# Designing a nanobody against the S4 domain of a tyrosine–tRNA ligase

The target, the S4 RNA-binding domain of Kineococcus radiotolerans tyrosine–tRNA ligase: VRLAQLFADTGLAPSLSGARRTIGEGGAYVNNIKLTDPEATLRDVQLLHGRYAVLRRGKKSLASVAV

The starting binder, a nanobody: EVQLQASGGGLVQAGGSLRLSCAASGRIDSSYFMAWFRQAPGKEREFVTAIDWSGGFTSYTDSVKGRFTISRDNAKNTVYLEMNSLKPEDTAVYYCATVRLRYIVLLGDEGWYDYWGQGTQVTVSS

This is the structural model for those sequences.
Amino acid sequence: VRLAQLFADTGLAPSLSGARRTIGEGGAYVNNIKLTDPEATLRDVQLLHGRYAVLRRGKKSLASVAV
Amino acid sequence: EVQLQASGGGLVQAGGSLRLSCAASGRIDSSYFMAWFRQAPGKEREFVTAIDWSGGFTSYTDSVKGRFTISRDNAKNTVYLEMNSLKPEDTAVYYCATVRLRYIVLLGDEGWYDYWGQGTQVTVSS
């Protein structure tokens, strides 16, 4: 699953293309690490406790995605 | 069921410090996040900070970064909020809350939290 899609699905970004732009501009984080690759997937992320990732966009919102 | 008890509020001068506590009873396991929210007079309740079960992940709203520190003591089933360099705009009722993680949880959205403590008043005078 692409991380940009998760940002769109959680509503942290308004669309997939908006999420990809936000990642490219350095405004998106997973587990407090800035994303730089708009095509990054969950496989590129070290899950917290092997179970979840916390997505953050700018100032506004945090979402967790559990696997 | 989980019950939460927030305490530690009070009146303090600007620049001062306070430490809030949130004691949990009931079953809290590795699937829960604990968070602090606050509500200033005439404003909506807002996210302040969150911490995972282990204490290894924390996140803070921008206005408190560098001044507030969230921590937890799992032996006491308690979460703490150390507030330093307090400002009058930090004046609010502070609430602790917890949410059980599932596929997607909006951690900064109060509507997603399952259990809430009673608030504790923090007043910062100028």
């Amino acid at each position: 699953v692409r991380l940009a899609q998760l940002f769109a699905d959680t509503g942290l970004a308004p669309s997939l293309s908006g999420a990809r732009r936000t990642i490219g501009e350095g405004g998106a984080y997973v587990n407090n690490i800035k994303l730089t690759d708009p095509e990054a997937t969950l496989r590129d992320v070290q899950l917290l406790h092997g179970r979840y990732a916390v997505l953050r966009r700018g100032k506004k919102s945090l979402a967790s995605v559990a696997v | 069921e989980v019950q939460l008890q927030a305490s530690g509020g009070g009146l303090v001068q600007a620049g001062g410090s306070l430490r809030l506590s949130c004691a949990a009873s009931g079953r809290i396991d590795s699937s829960y996040f604990m968070a602090w929210f606050r509500q200033a007079p005439g404003k909506e309740r807002e996210f302040v900070t969150a911490i995972d079960w282990s204490g290894g992940f924390t996140s803070y709203t921008d206005s408190v970064k560098g001044r507030f520190t969230i921590s937890r003591d799992n032996a006491k089933n308690t979460v703490y909020l150390e507030m330093n360099s307090l400002k009058p705009e930090d004046t609010a009722v502070y609430y602790c809350a917890t949410v059980r993680l599932r596929y997607i949880v909006l951690l900064g959205d109060e509507g997603w939290y399952d259990y809430w403590g009673q608030g504790t008043q923090v007043t910062v005078s100028s």

The site centres on target strands carrying Tyr52, Val54 and Leu62 to Ala66. The binder's CDR3 loop pairs backbone to backbone with that last stretch, while CDR2 meets the target loops around Asn32 and His49. Numbering is sequential along each chain, without an antibody scheme.

All structures and shifts in binding here are computed predictions rather than measurements. Each variant is compared with the reference, the best design up to that point.

1. Q: What does V105T do in CDR3? A: It is predicted to boost binding and becomes the reference. Both valine and threonine pair through their backbone with target Ser64. Threonine keeps the branched shape that suits a strand and adds a hydroxyl, but no new contact explains the gain.

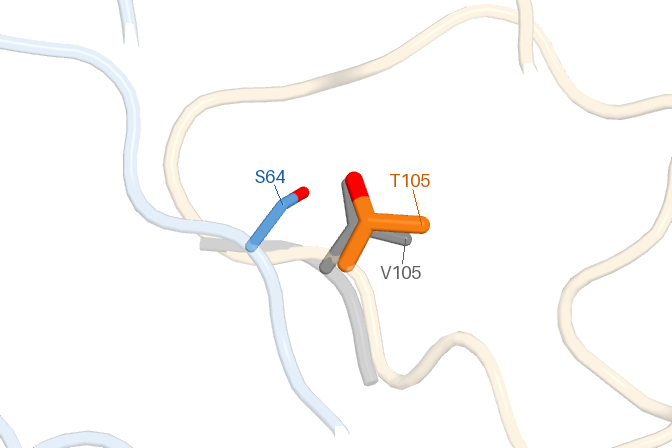
V105T beside target Ser64, with the old side chain gray, the new one orange and the target blue. Dashes in these pictures mark polar contacts in a single prediction; a bond that most other predictions lack is treated as absent in the text.

2. Q: How do S30T, L101K, R102Y and L106F fare together? A: They are predicted to diminish binding greatly. In the reference, binder Ser30 rests against target His49 and binder Leu101 against target Tyr52, while the other two only graze the target. The variant cannot be placed reliably, and no single change can be blamed.

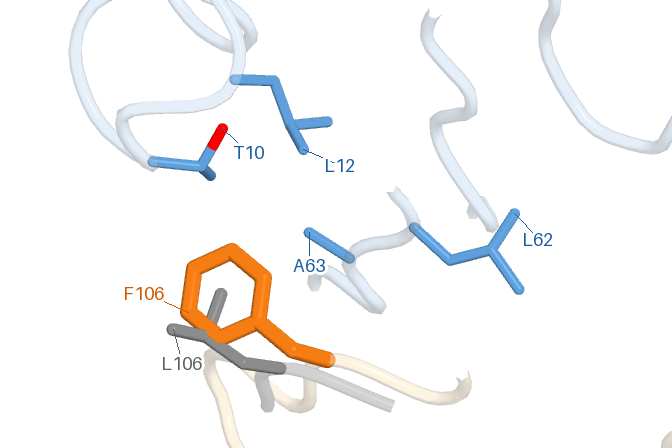
L106F with target Thr10, Leu12, Leu62 and Ala63.

3. Q: What follows from S59Y in CDR2? A: Predicted binding holds about level, so the reference stays. Serine touches target Leu62, whereas tyrosine lies against target Arg56 and hydrogen-bonds to the Lys59 backbone. Among other shifts, binder Phe47 loses target Leu62, so gains and losses may cancel.

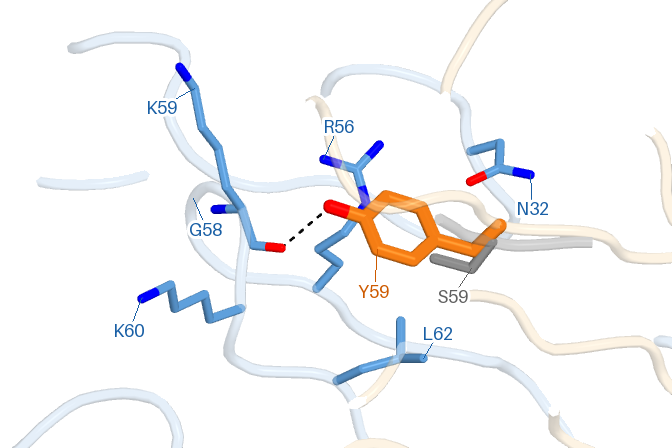
S59Y among target residues including Arg56, Lys59 and Leu62.

4. Q: What about combining D52L, S54D, T58L and Y103R? A: The set is predicted to boost binding, and all four changes carry forward. Binder position 52 trades hydrogen bonds with target His49 and Tyr52 for packing against Leu48, and position 54 now touches His49 without its hydrogen bond. Positions 58 and 103 keep their backbone bonds to target Asn32 and Ala66. The new hydrophobic contact may help, though no change is tested alone.

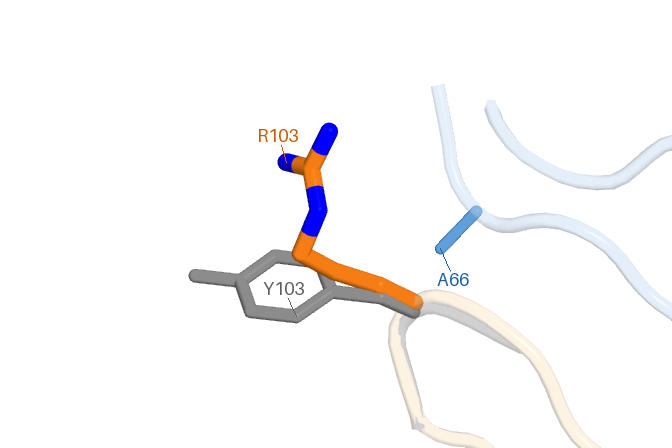
Y103R next to target Ala66.

5. Q: How does I104T affect the design? A: This change is predicted to diminish binding. Either side chain sits against target Thr10, so the contacts offer little explanation. Isoleucine's larger nonpolar surface may cover that spot better.

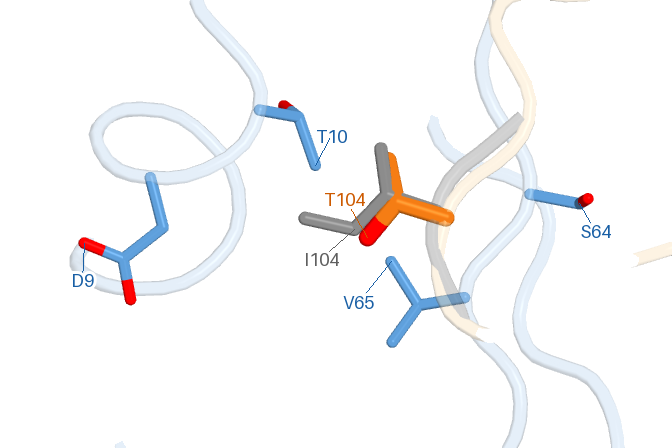
I104T with target Asp9, Thr10, Ser64 and Val65.

6. Q: What if CDR2 takes L52P, W53R, D54E and F57W? A: Binding is predicted to diminish sharply. Binder Glu54 and Trp57 add hydrogen bonds to target His49 and Asn32, but binder Pro52 nearly loses target Leu48, and binder Gly108 no longer pairs with target Leu62. These losses may outweigh the new bonds.

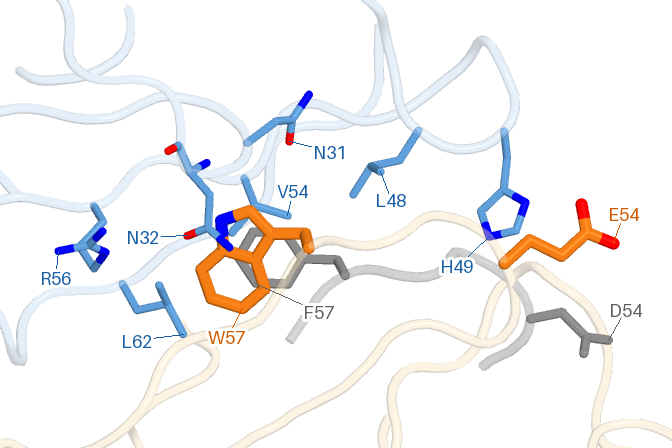
F57W and D54E amid target residues including Asn32, His49 and Val54.

7. Q: Where do F33M, L52V, S59A and R102K lead? A: Together they are predicted to diminish binding severely. In the reference, binder Phe33, Leu52 and Ser59 cover target Val54, Leu48 and Leu62, respectively. The variant has no dependable bound arrangement, perhaps because several packing contacts are disturbed at once.

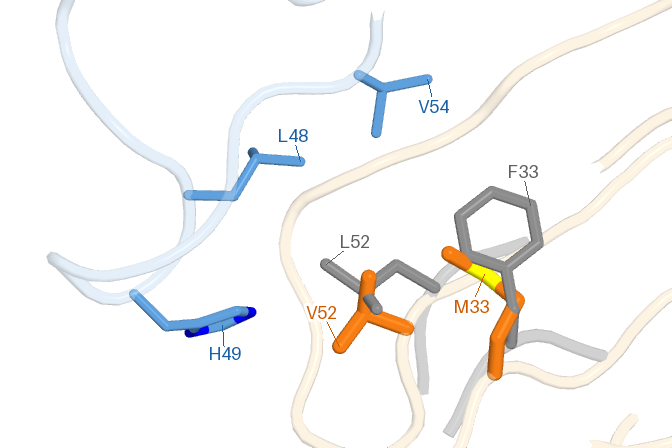
L52V and F33M with target Leu48, His49 and Val54.

8. Q: What is the effect of W53I? A: A boost in binding is predicted, making this the reference. Tryptophan has no consistent target contact, whereas isoleucine's backbone hydrogen-bonds to target His49, which binder Leu52 now also touches. The smaller side chain plausibly helps indirectly, by letting the loop settle.

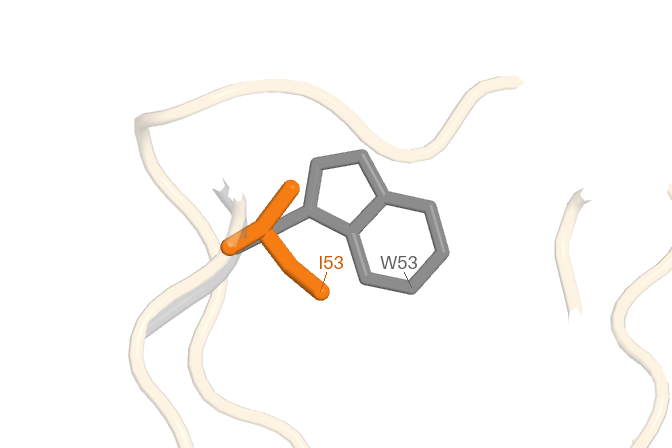
W53I, with no target residue near enough to draw.

9. Q: What happens with L107Y? A: It is predicted to diminish binding greatly. Binder Leu107 pairs with the backbone of target Leu62 and nestles against Leu62, Ala63 and Ser64. Tyrosine yields no trustworthy placement, suggesting that its ring is too bulky here.

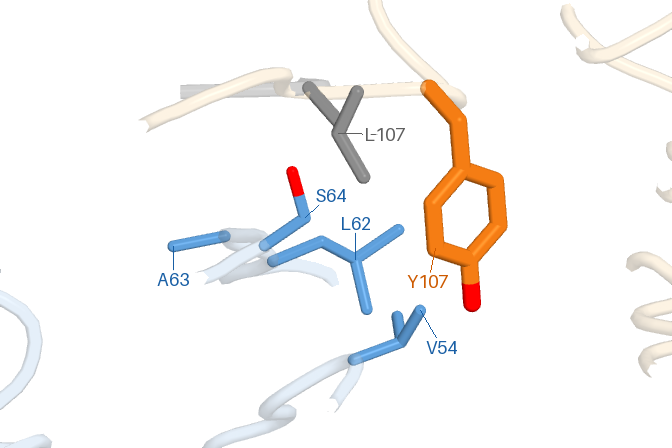
L107Y with target Val54, Leu62, Ala63 and Ser64.

10. Q: How does S59L compare? A: Predicted binding is essentially unchanged, and serine stays. Contact moves from target Leu62 to Val54, while binder Gly55 loses its backbone bond to target His49. As with tyrosine, extra bulk seems tolerated without net benefit.

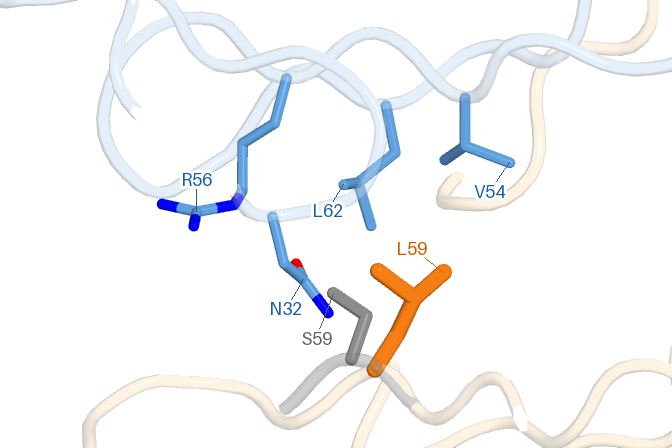
S59L with target Asn32, Val54, Arg56 and Leu62.

11. Q: What comes of L101I? A: The change is predicted to diminish binding. Both isomers lean on target Tyr52, but isoleucine branches closer to the backbone and may fit the ring less well.

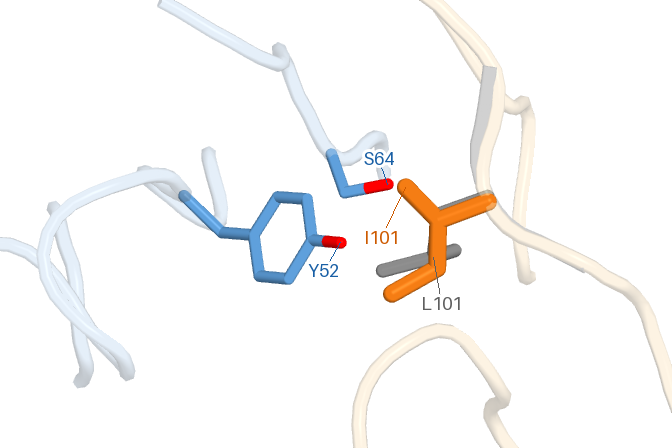
L101I beside target Tyr52 and Ser64.

12. Q: What do F33Y, D54L, F57I and L106Y do jointly? A: They are predicted to diminish binding substantially. Binder position 33 almost lets go of target Val54, position 57 loses target Asn32, and binder Ile53 loses its bond to target His49. New hydrogen bonds from binder Leu54 and Tyr106 to target His49 and Thr10 apparently cannot compensate.

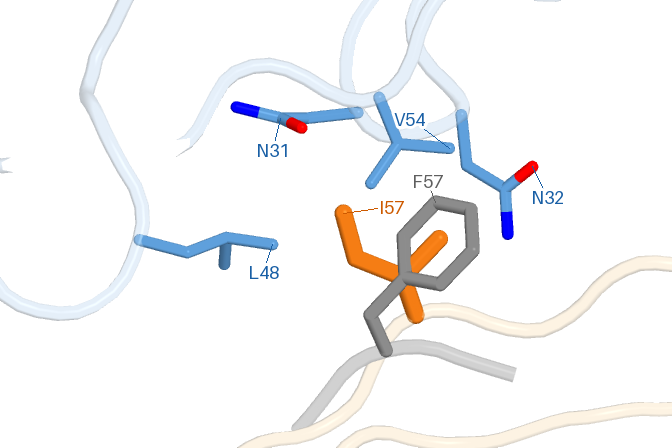
F57I with target Asn31, Asn32, Leu48 and Val54.

13. Q: How does S30D play out in CDR1? A: Binding is predicted to diminish. Aspartate, like serine, touches target His49. Binder Asp54 gains a hydrogen bond to that histidine, but binder Ile53 and Gly55 lose their backbone bonds to it, which may matter more.

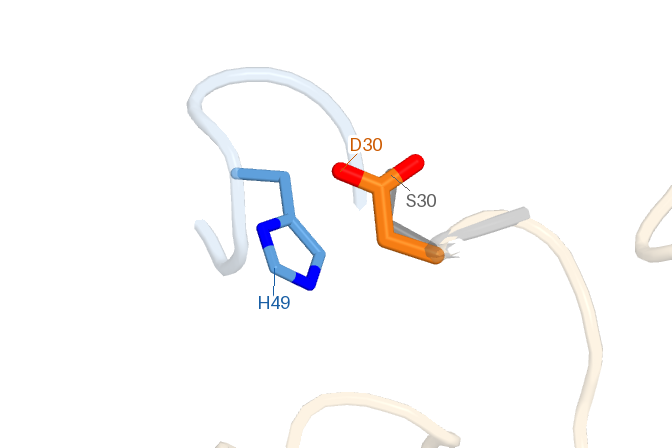
S30D beside target His49.

14. Q: What does L101P bring? A: Proline is predicted to diminish binding steeply. Contact with target Tyr52 persists, yet binder Ser30, Ile53 and Gly55 lose their contacts with target His49. Proline's constrained backbone may shift how the neighbouring loops sit.

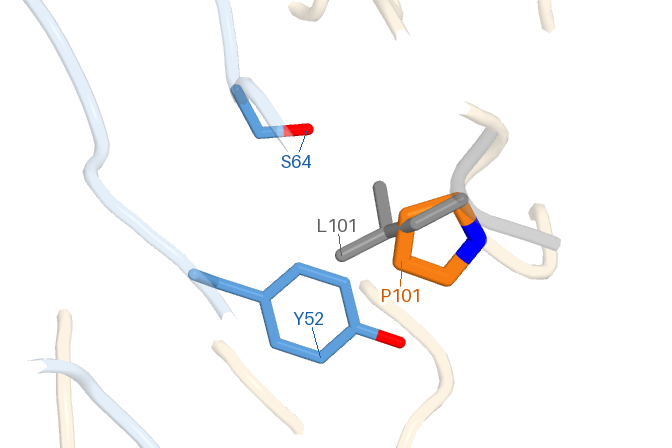
L101P with target Tyr52 and Ser64.

15. Q: And S31T? A: It is predicted to diminish binding greatly. Both residues only brush target Tyr52. Binder Ile53 loses its bond to target His49, but the contacts do not readily explain so large an effect.

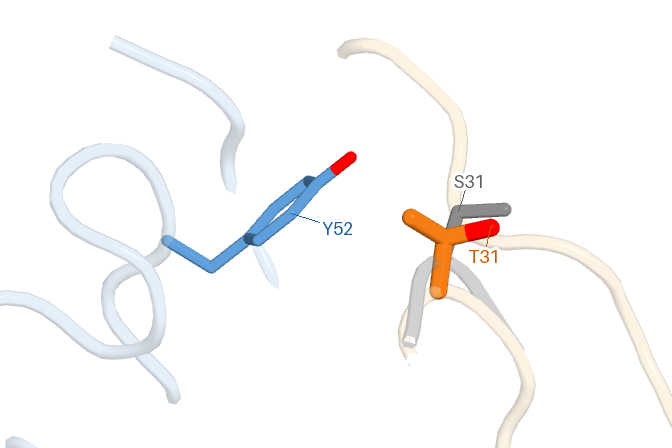
S31T near target Tyr52.

16. Q: What results from T105Y? A: Sharply diminished binding is predicted. Threonine pairs with the backbone of target Ser64, whereas the tyrosine variant has no reliable bound structure. Since valine also supports the pairing, this position seems to suit small, branched residues.

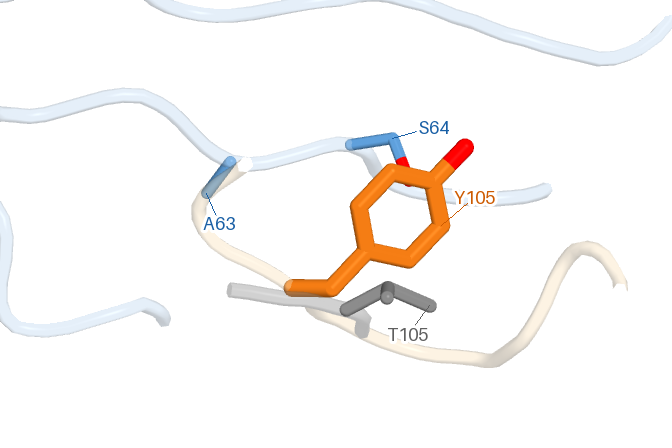
T105Y laid onto the earlier design's pose, with target Ala63 and Ser64.

17. Q: How does F57Y fare? A: Predicted binding stays about the same, and phenylalanine is retained. Both rings contact target Asn31, Asn32, Leu48 and Val54. Tyrosine adds a hydrogen bond to Asn32, possibly offset by binder Ser59 losing target Leu62.

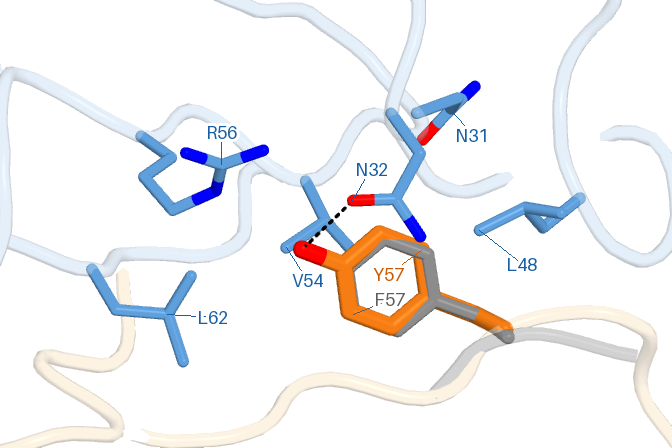
F57Y among target residues including Asn31, Asn32, Leu48 and Val54.

The best design overall carries D52L, W53I, S54D, T58L, Y103R and V105T. Its interface is modelled with confidence, and the changes together are predicted to boost binding greatly over the start.

Its sequence: EVQLQASGGGLVQAGGSLRLSCAASGRIDSSYFMAWFRQAPGKEREFVTAILIDGGFLSYTDSVKGRFTISRDNAKNTVYLEMNSLKPEDTAVYYCATVRLRRITLLGDEGWYDYWGQGTQVTVSS

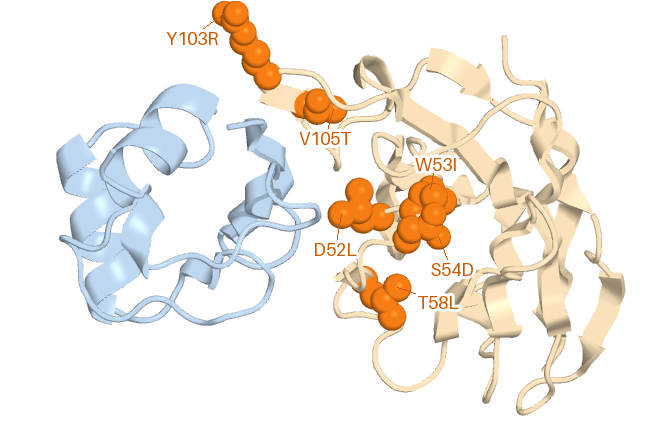
The whole final complex, with the target pale blue, the binder pale orange and side chains that differ from the start as orange spheres.

For this target, the predictions favor a CDR3 whose backbone at positions 103, 105, 107 and 108 pairs with target Ala66, Ser64 and Leu62. In that loop they prefer compact threonine at 105, leucine at 107, isoleucine at 104 against target Thr10, and leucine at 101 against target Tyr52.

They also favor hydrophobic cover for target Leu48 and Val54, supplied by binder Phe33, Leu52 and either phenylalanine or tyrosine at 57. Target His49 appears best held by the backbone of binder Ile53 and Gly55, with serines kept at 30 and 31. Binder position 59 accepts serine, leucine or tyrosine.

The predictions argue against tyrosine at 105 or 107, threonine at 31 or 104, aspartate at 30, and isoleucine or proline at 101. They also caution against adding hydrogen bonds at the expense of existing packing or backbone pairing.